User: A tryptophan lies in the middle of a helix at this site, with another a turn away. The target is an endonuclease domain-containing protein from Deinococcus, possibly a single domain of it, and the binder is a 73-residue minibinder.

Target: MKARGHKPRIRGGNGQGLTAPQAALWVELWQLTGVEWIPEHPIKTGLRQRGCPRVYKVDLAHPTLRLAVECDGPSHKSLSQQAQDRKKEAILSSLGWQVLRFSNREIMENTAACARAAWSTTLK

Starting binder: QISARAFRRFLRRVFRAFREADEQGRDPEAAFEAVYEEFAEEFGPGEADEFVAVVMPSFERFLERWRERRRRQ

Backbone model:
């Protein structure tokens, strides 16, 4: 029997959660911009072709400005994953989204700098 | 890993408490502590401590900026 019986139930699902770097960056973005960014935000592609995703999910989104931030997992990616990332970014760009990507290492070294870099793309 | 739903709720409570404290001229540290206690009671201190550990560096910077602005007034 698990020793979880004394803890109150958590509202909502416990399936996919934020990693610590994702959560830290979310706090910095929210604090810097003054608005809640949306975690795991779905973006409809509008594509109706077979083999094309109908929806992409981004780690953190500012939907009004169409600014997305992706937090990379492990420090390296396969060639296949890199290609899928480029396809995702190209499609999101065609929909008017800007996508910024930070590694977990970059985020943990200086989370506030990552947030400022993402936000600065809207201030030019 | 941190539940996105629980963490979002925690942050909304924190930002709401900060806004209310700022409007009243109160230091937001007490407001943050109150939100922590509320969240720890509802979800348990273990999860609440994890949320605090994630936000503490950003909260410290926010508090410093808030106190600086208040000194100018």
């Amino acid at each position: 029997m698990k020793a979880r019986g004394h803890k109150p139930r958590i509202r909502g699902g416990n399936g996919q959660g934020l990693t610590a770097p994702q959560a830290a960056l979310w706090v910095e973005l929210w604090q810097l911009t003054g608005v809640e960014w949306i975690p795991e935000h779905p973006i409809k592609t509008g594509l109706r072709q077979r083999g094309c995703p109908r929806v992409y999910k981004v780690d953190l989104a500012h939907p009004t400005l169409r600014l997305a931030v992706e937090c990379d997992g492990p420090s390296h990616k396969s060639l296949s994953q890199q290609a899928q990332d480029r396809k995702k970014e190209a499609i999101l760009s065609s929909l008017g989204w800007q996508v910024l990507r930070f590694s977990n290492r970059e985020i943990m070294e200086n989370t506030a700098a990552c947030a400022r870099a993402a936000w600065s793309t809207t201030l030019k | 890993q941190i539940s996105a739903r629980a963490f979002r709720r925690f942050l909304r409570r924190v930002f709401r408490a900060f806004r209310e404290a700022d409007e009243q001229g109160r230091d937001p540290e007490a407001a943050f502590e109150a939100v922590y206690e509320e969240f720890a009671e509802e979800f348990g201190p273990g999860e609440a401590d994890e949320f605090v550990a994630v936000v503490m560096p950003s909260f410290e910077r926010f508090l410093e900026r808030w106190r600086e602005r208040r000194r100018r007034q």

How do they meet?

Reply: Those tryptophans are the target's W26 and W30. The binder's first helix lies across them, while its third meets the target's A23, A24, V27, E28 and Q31. All structures and effects on binding here are computer predictions, not laboratory measurements. Each candidate is compared with the baseline, the best design so far.

User: What does R8D do in the binder's first helix?

Reply: It ranks far lower. R8 rests against the target's W26 and P39 and forms a salt bridge with E36. Aspartate has no reliable placement in the model, but it is shorter and would probably repel E36.

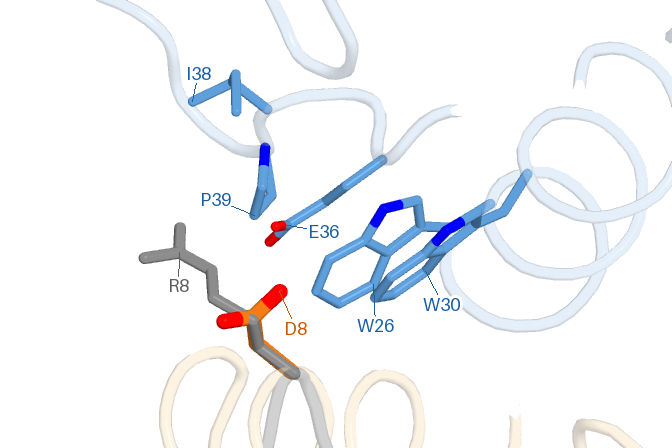
R8D overlaid on the baseline pose near target W26, E36 and P39, with the old side chain gray, the new one orange and target residues blue. Throughout, dashed lines are the polar contacts of just the one model drawn; the text counts only contacts that most of the models share.

User: And R8H?

Reply: This candidate ranks lower, and its docking is uncertain. Histidine is usually neutral and lacks arginine's reach, so it likely cannot replace the salt bridge to the target's E36.

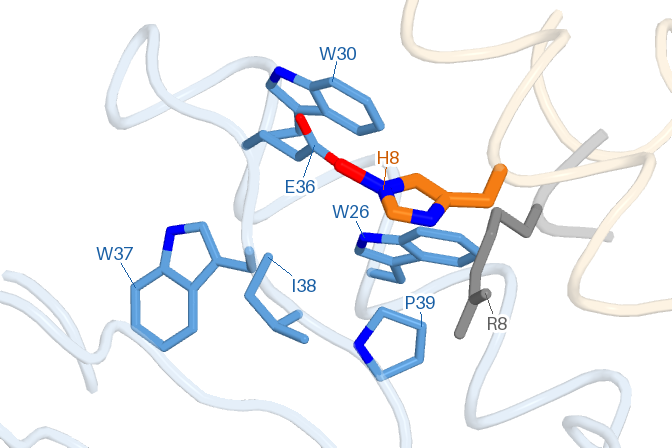
R8H beside target W26, E36 and P39.

User: What about R12W, a turn further along?

Reply: The ranking is about unchanged, so the baseline keeps R12. Tryptophan still leans on the target's W30 but gives up the salt bridge to E36. Binder L11 also loses touch with target W26, and binder F15 with target Q31. Either those contacts are dispensable or the larger ring compensates.

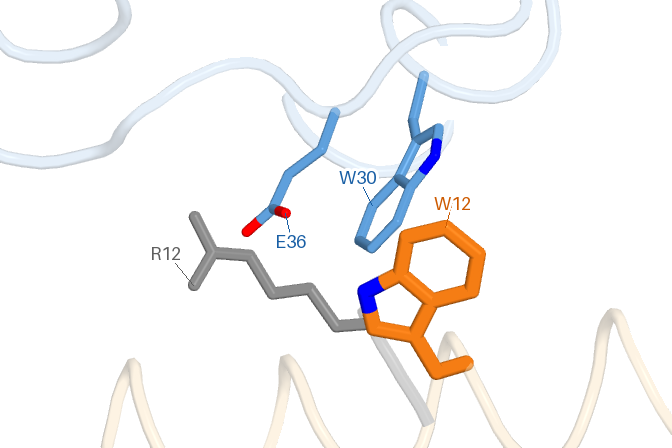
R12W with target W30 and E36.

User: How does L11H fare?

Reply: It ranks far lower. L11 nestles among the target's W26, V27 and W30, whereas the histidine version finds no convincing pose. Burying a polar ring in that greasy patch is probably costly.

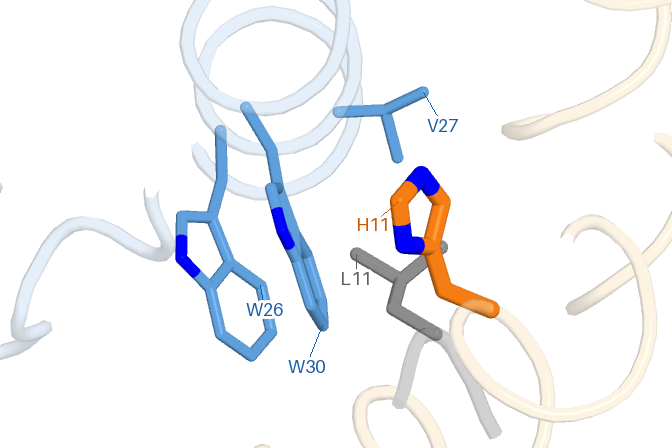
L11H among target W26, V27 and W30.

User: What happens with V55N in the third helix?

Reply: That swap ranks far lower. V55 touches the target's V27, and with asparagine the arrangement of the complex becomes doubtful. A polar amide may suit neither that nonpolar neighbor nor the binder's own packing.

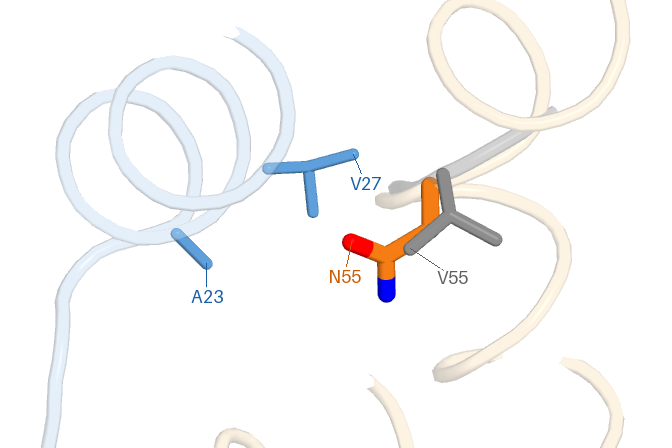
V55N overlaid on the baseline pose near target A23 and V27.

User: Back at position 8, what about R8L?

Reply: Leucine ranks far lower, with no dependable pose. It could in principle cover the target's W26, but cannot pair with E36. Taken together, the swaps here suggest that length and positive charge both matter.

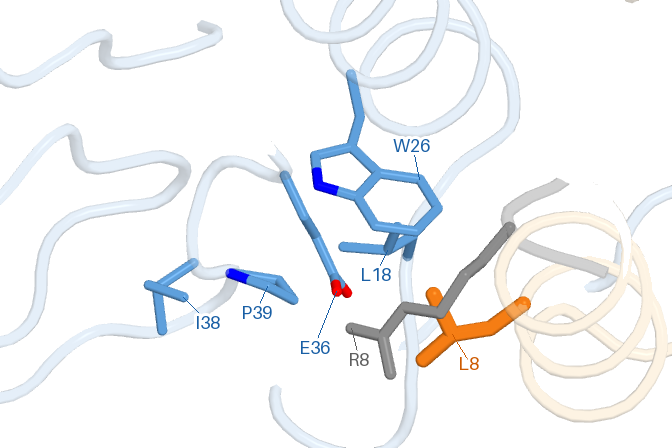
R8L near target W26, E36 and P39.

User: And L11N?

Reply: It ranks lower, though less steeply than L11H, and its placement is also unsure. Asparagine is near leucine in size, so polarity against the target's W26, V27 and W30 is the likely problem.

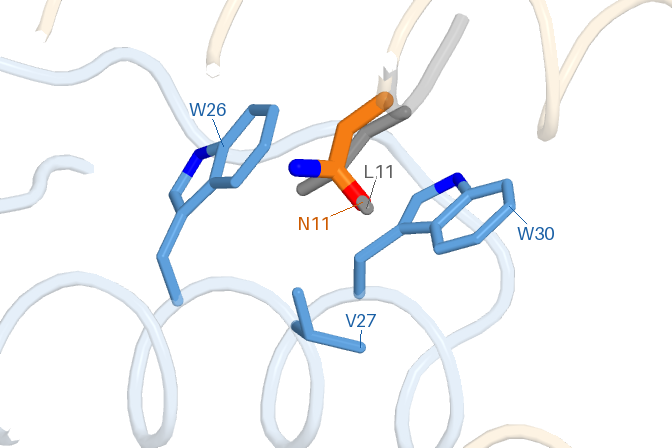
L11N facing target W26, V27 and W30.

User: What does F15I do in the first helix?

Reply: The candidate ranks lower. F15 lies against the target's W30 and Q31, and the model cannot place the isoleucine version with confidence. Being hydrophobic seems insufficient here, perhaps because a flat ring covers more of the tryptophan.

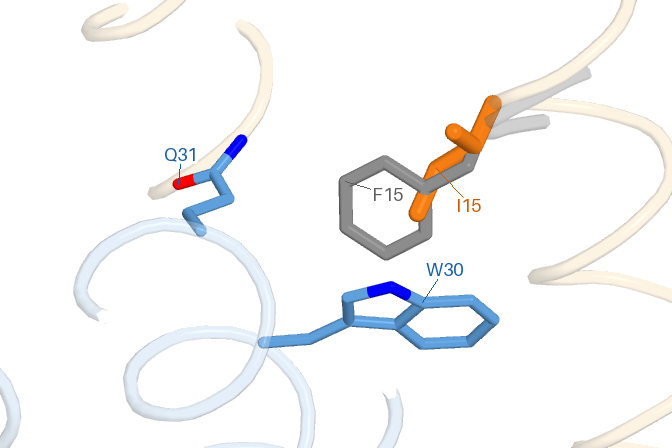
F15I beside target W30 and Q31.

User: How about V54I in the third helix?

Reply: It ranks far higher and becomes the baseline. Isoleucine sits on the target's A23 and A24, just as valine does, and binder Q1 gains a contact with target T19. Alanines leave room above a helix, which the extra carbon plausibly fills more snugly.

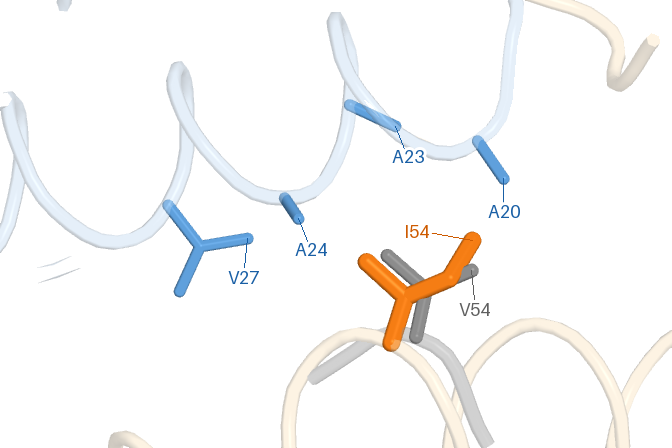
V54I near target A23, A24 and V27.

User: And F62Y, further along that helix?

Reply: This one ranks higher and joins I54 in the baseline. Either ring only grazes the target's Q31, but binder S58 gains a hydrogen bond to that glutamine. The benefit may therefore be indirect, through a small adjustment of the helix.

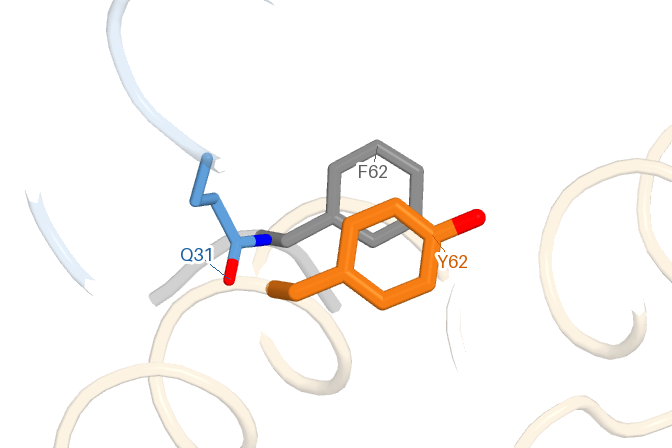
F62Y near target Q31.

User: What does F15S give?

Reply: A candidate that ranks far lower. Serine makes no lasting contact with the target, leaving phenylalanine's place on W30 and Q31 empty, and binder S58 loses its hydrogen bond to Q31. As with isoleucine, the missing ring is the likely cause.

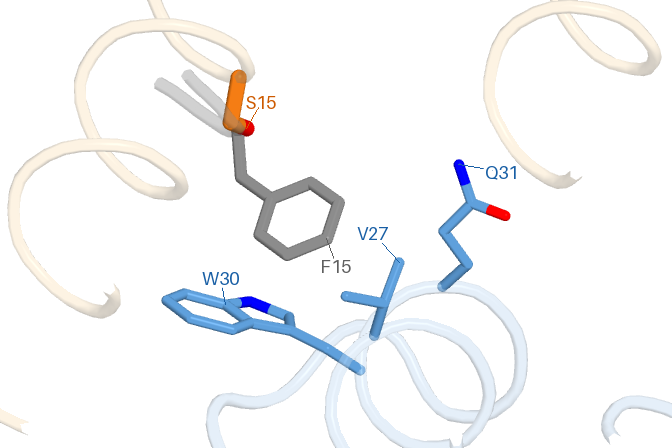
F15S with target V27, W30 and Q31.

User: What about F7H, early in the first helix?

Reply: It ranks far lower. F7 fits against the target's A23, W26 and V27, while histidine leaves the docking unresolved. It retains a ring, but one presumably too small and polar for this surface.

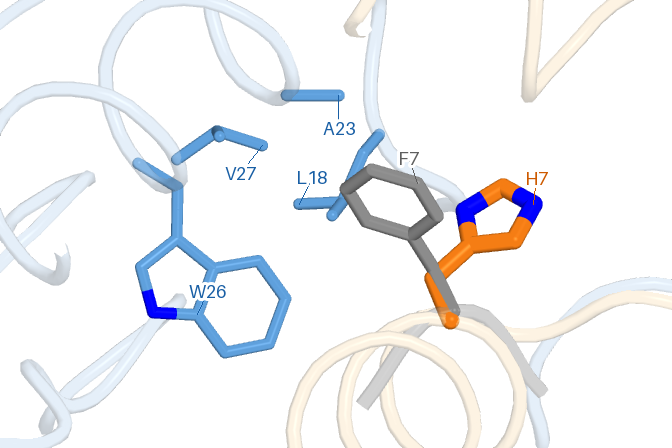
F7H overlaid on the baseline pose near target A23, W26 and V27.

User: How does S3N do in the binder's opening loop?

Reply: It ranks about level and is not kept. Serine has no persistent target contact, and asparagine merely brushes the target's Q16. At target Q31, binder Y62 gains packing while binder S58 loses its hydrogen bond, changes that may offset each other.

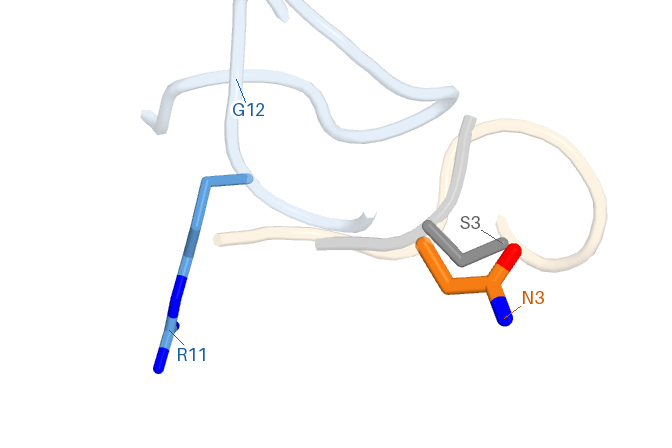
S3N near target R11 and G12.

User: And I2Y next door?

Reply: Tyrosine ranks far lower. I2 lies against the target's L18, and their backbones share a hydrogen bond. The variant's pose is uncertain, but the bulky ring may crowd the loop and disturb that pairing.

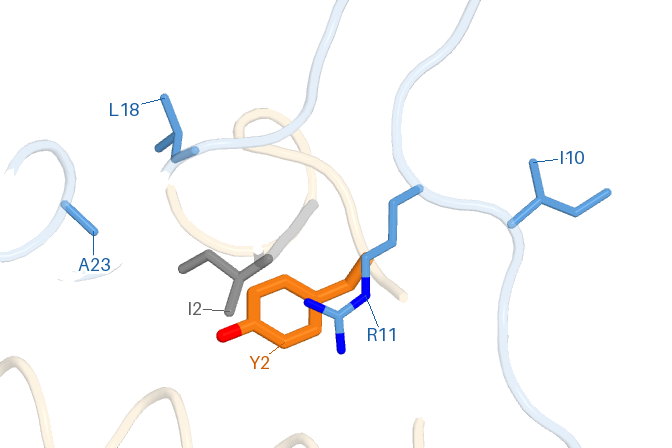
I2Y overlaid on the baseline pose near target I10, R11 and L18.

User: What happens with Q1R?

Reply: The ranking hardly moves, and Q1 stays. Glutamine rests on the target's G17 and L18, whereas arginine makes a backbone hydrogen bond with L18. That looks like an even trade.

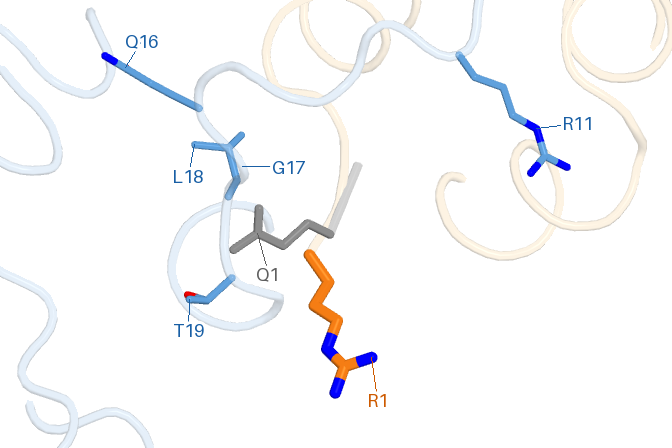
Q1R alongside target Q16, G17, L18 and T19.

User: What about F18Q in the first helix?

Reply: It ranks higher and is carried forward. Phenylalanine has no stable target contact here, while glutamine hydrogen-bonds to the target's Q31, a plausible gain from pairing amides. Binder V55 meanwhile loses contact with target V27, so that contact alone may not explain the V55N result.

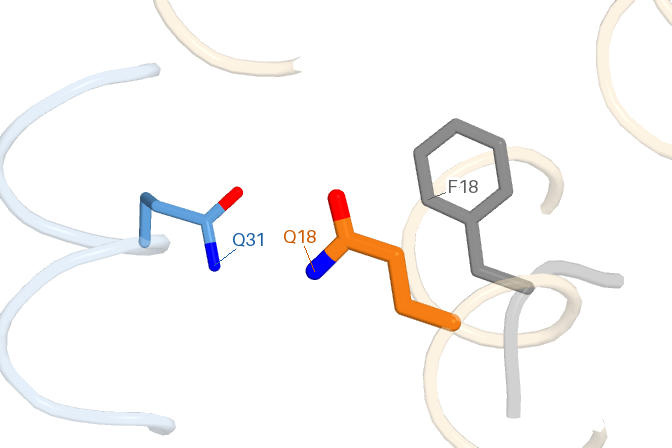
F18Q beside target Q31.

User: Which design comes out best overall?

Reply: The one combining V54I, F62Y and F18Q. It ranks far higher than the start, with a confidently predicted interface.

Final binder: QISARAFRRFLRRVFRAQREADEQGRDPEAAFEAVYEEFAEEFGPGEADEFVAIVMPSFERYLERWRERRRRQ

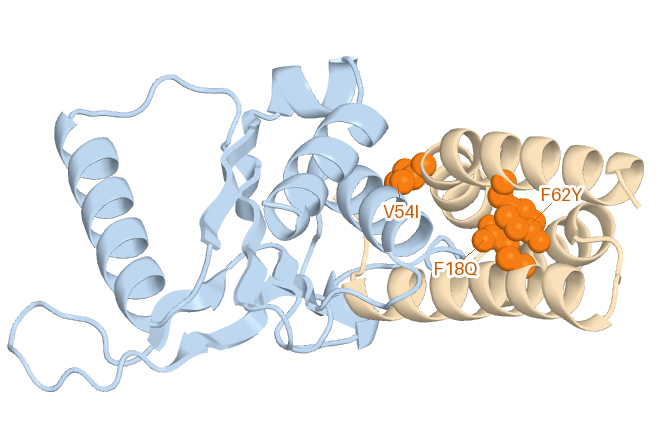
The final complex, with the target pale blue, the binder pale orange and the changed side chains as orange spheres.

User: So what does this target want from a binder?

Reply: The predictions favor a hydrophobic center over the target's W26, V27 and W30, supplied by binder F7, L11 and F15, with the larger I54 covering target A23 and A24. Binder I2 suits the target's L18, pairing with its backbone.

Around that center they favor polar partners. Binder R8 reaches target E36, and binder Q18 and S58 hydrogen-bond to target Q31, with the binder's Y62 perhaps helping indirectly. Binder R61 pairs with target E28, though no swap tests it. Binder positions 1, 3 and 12 tolerate the swaps tried.

The changes to avoid in the binder are polar side chains at 7, 11 and 55, losing the aromatic ring at 15, a bulky ring at 2, and shorter neutral or acidic replacements for R8.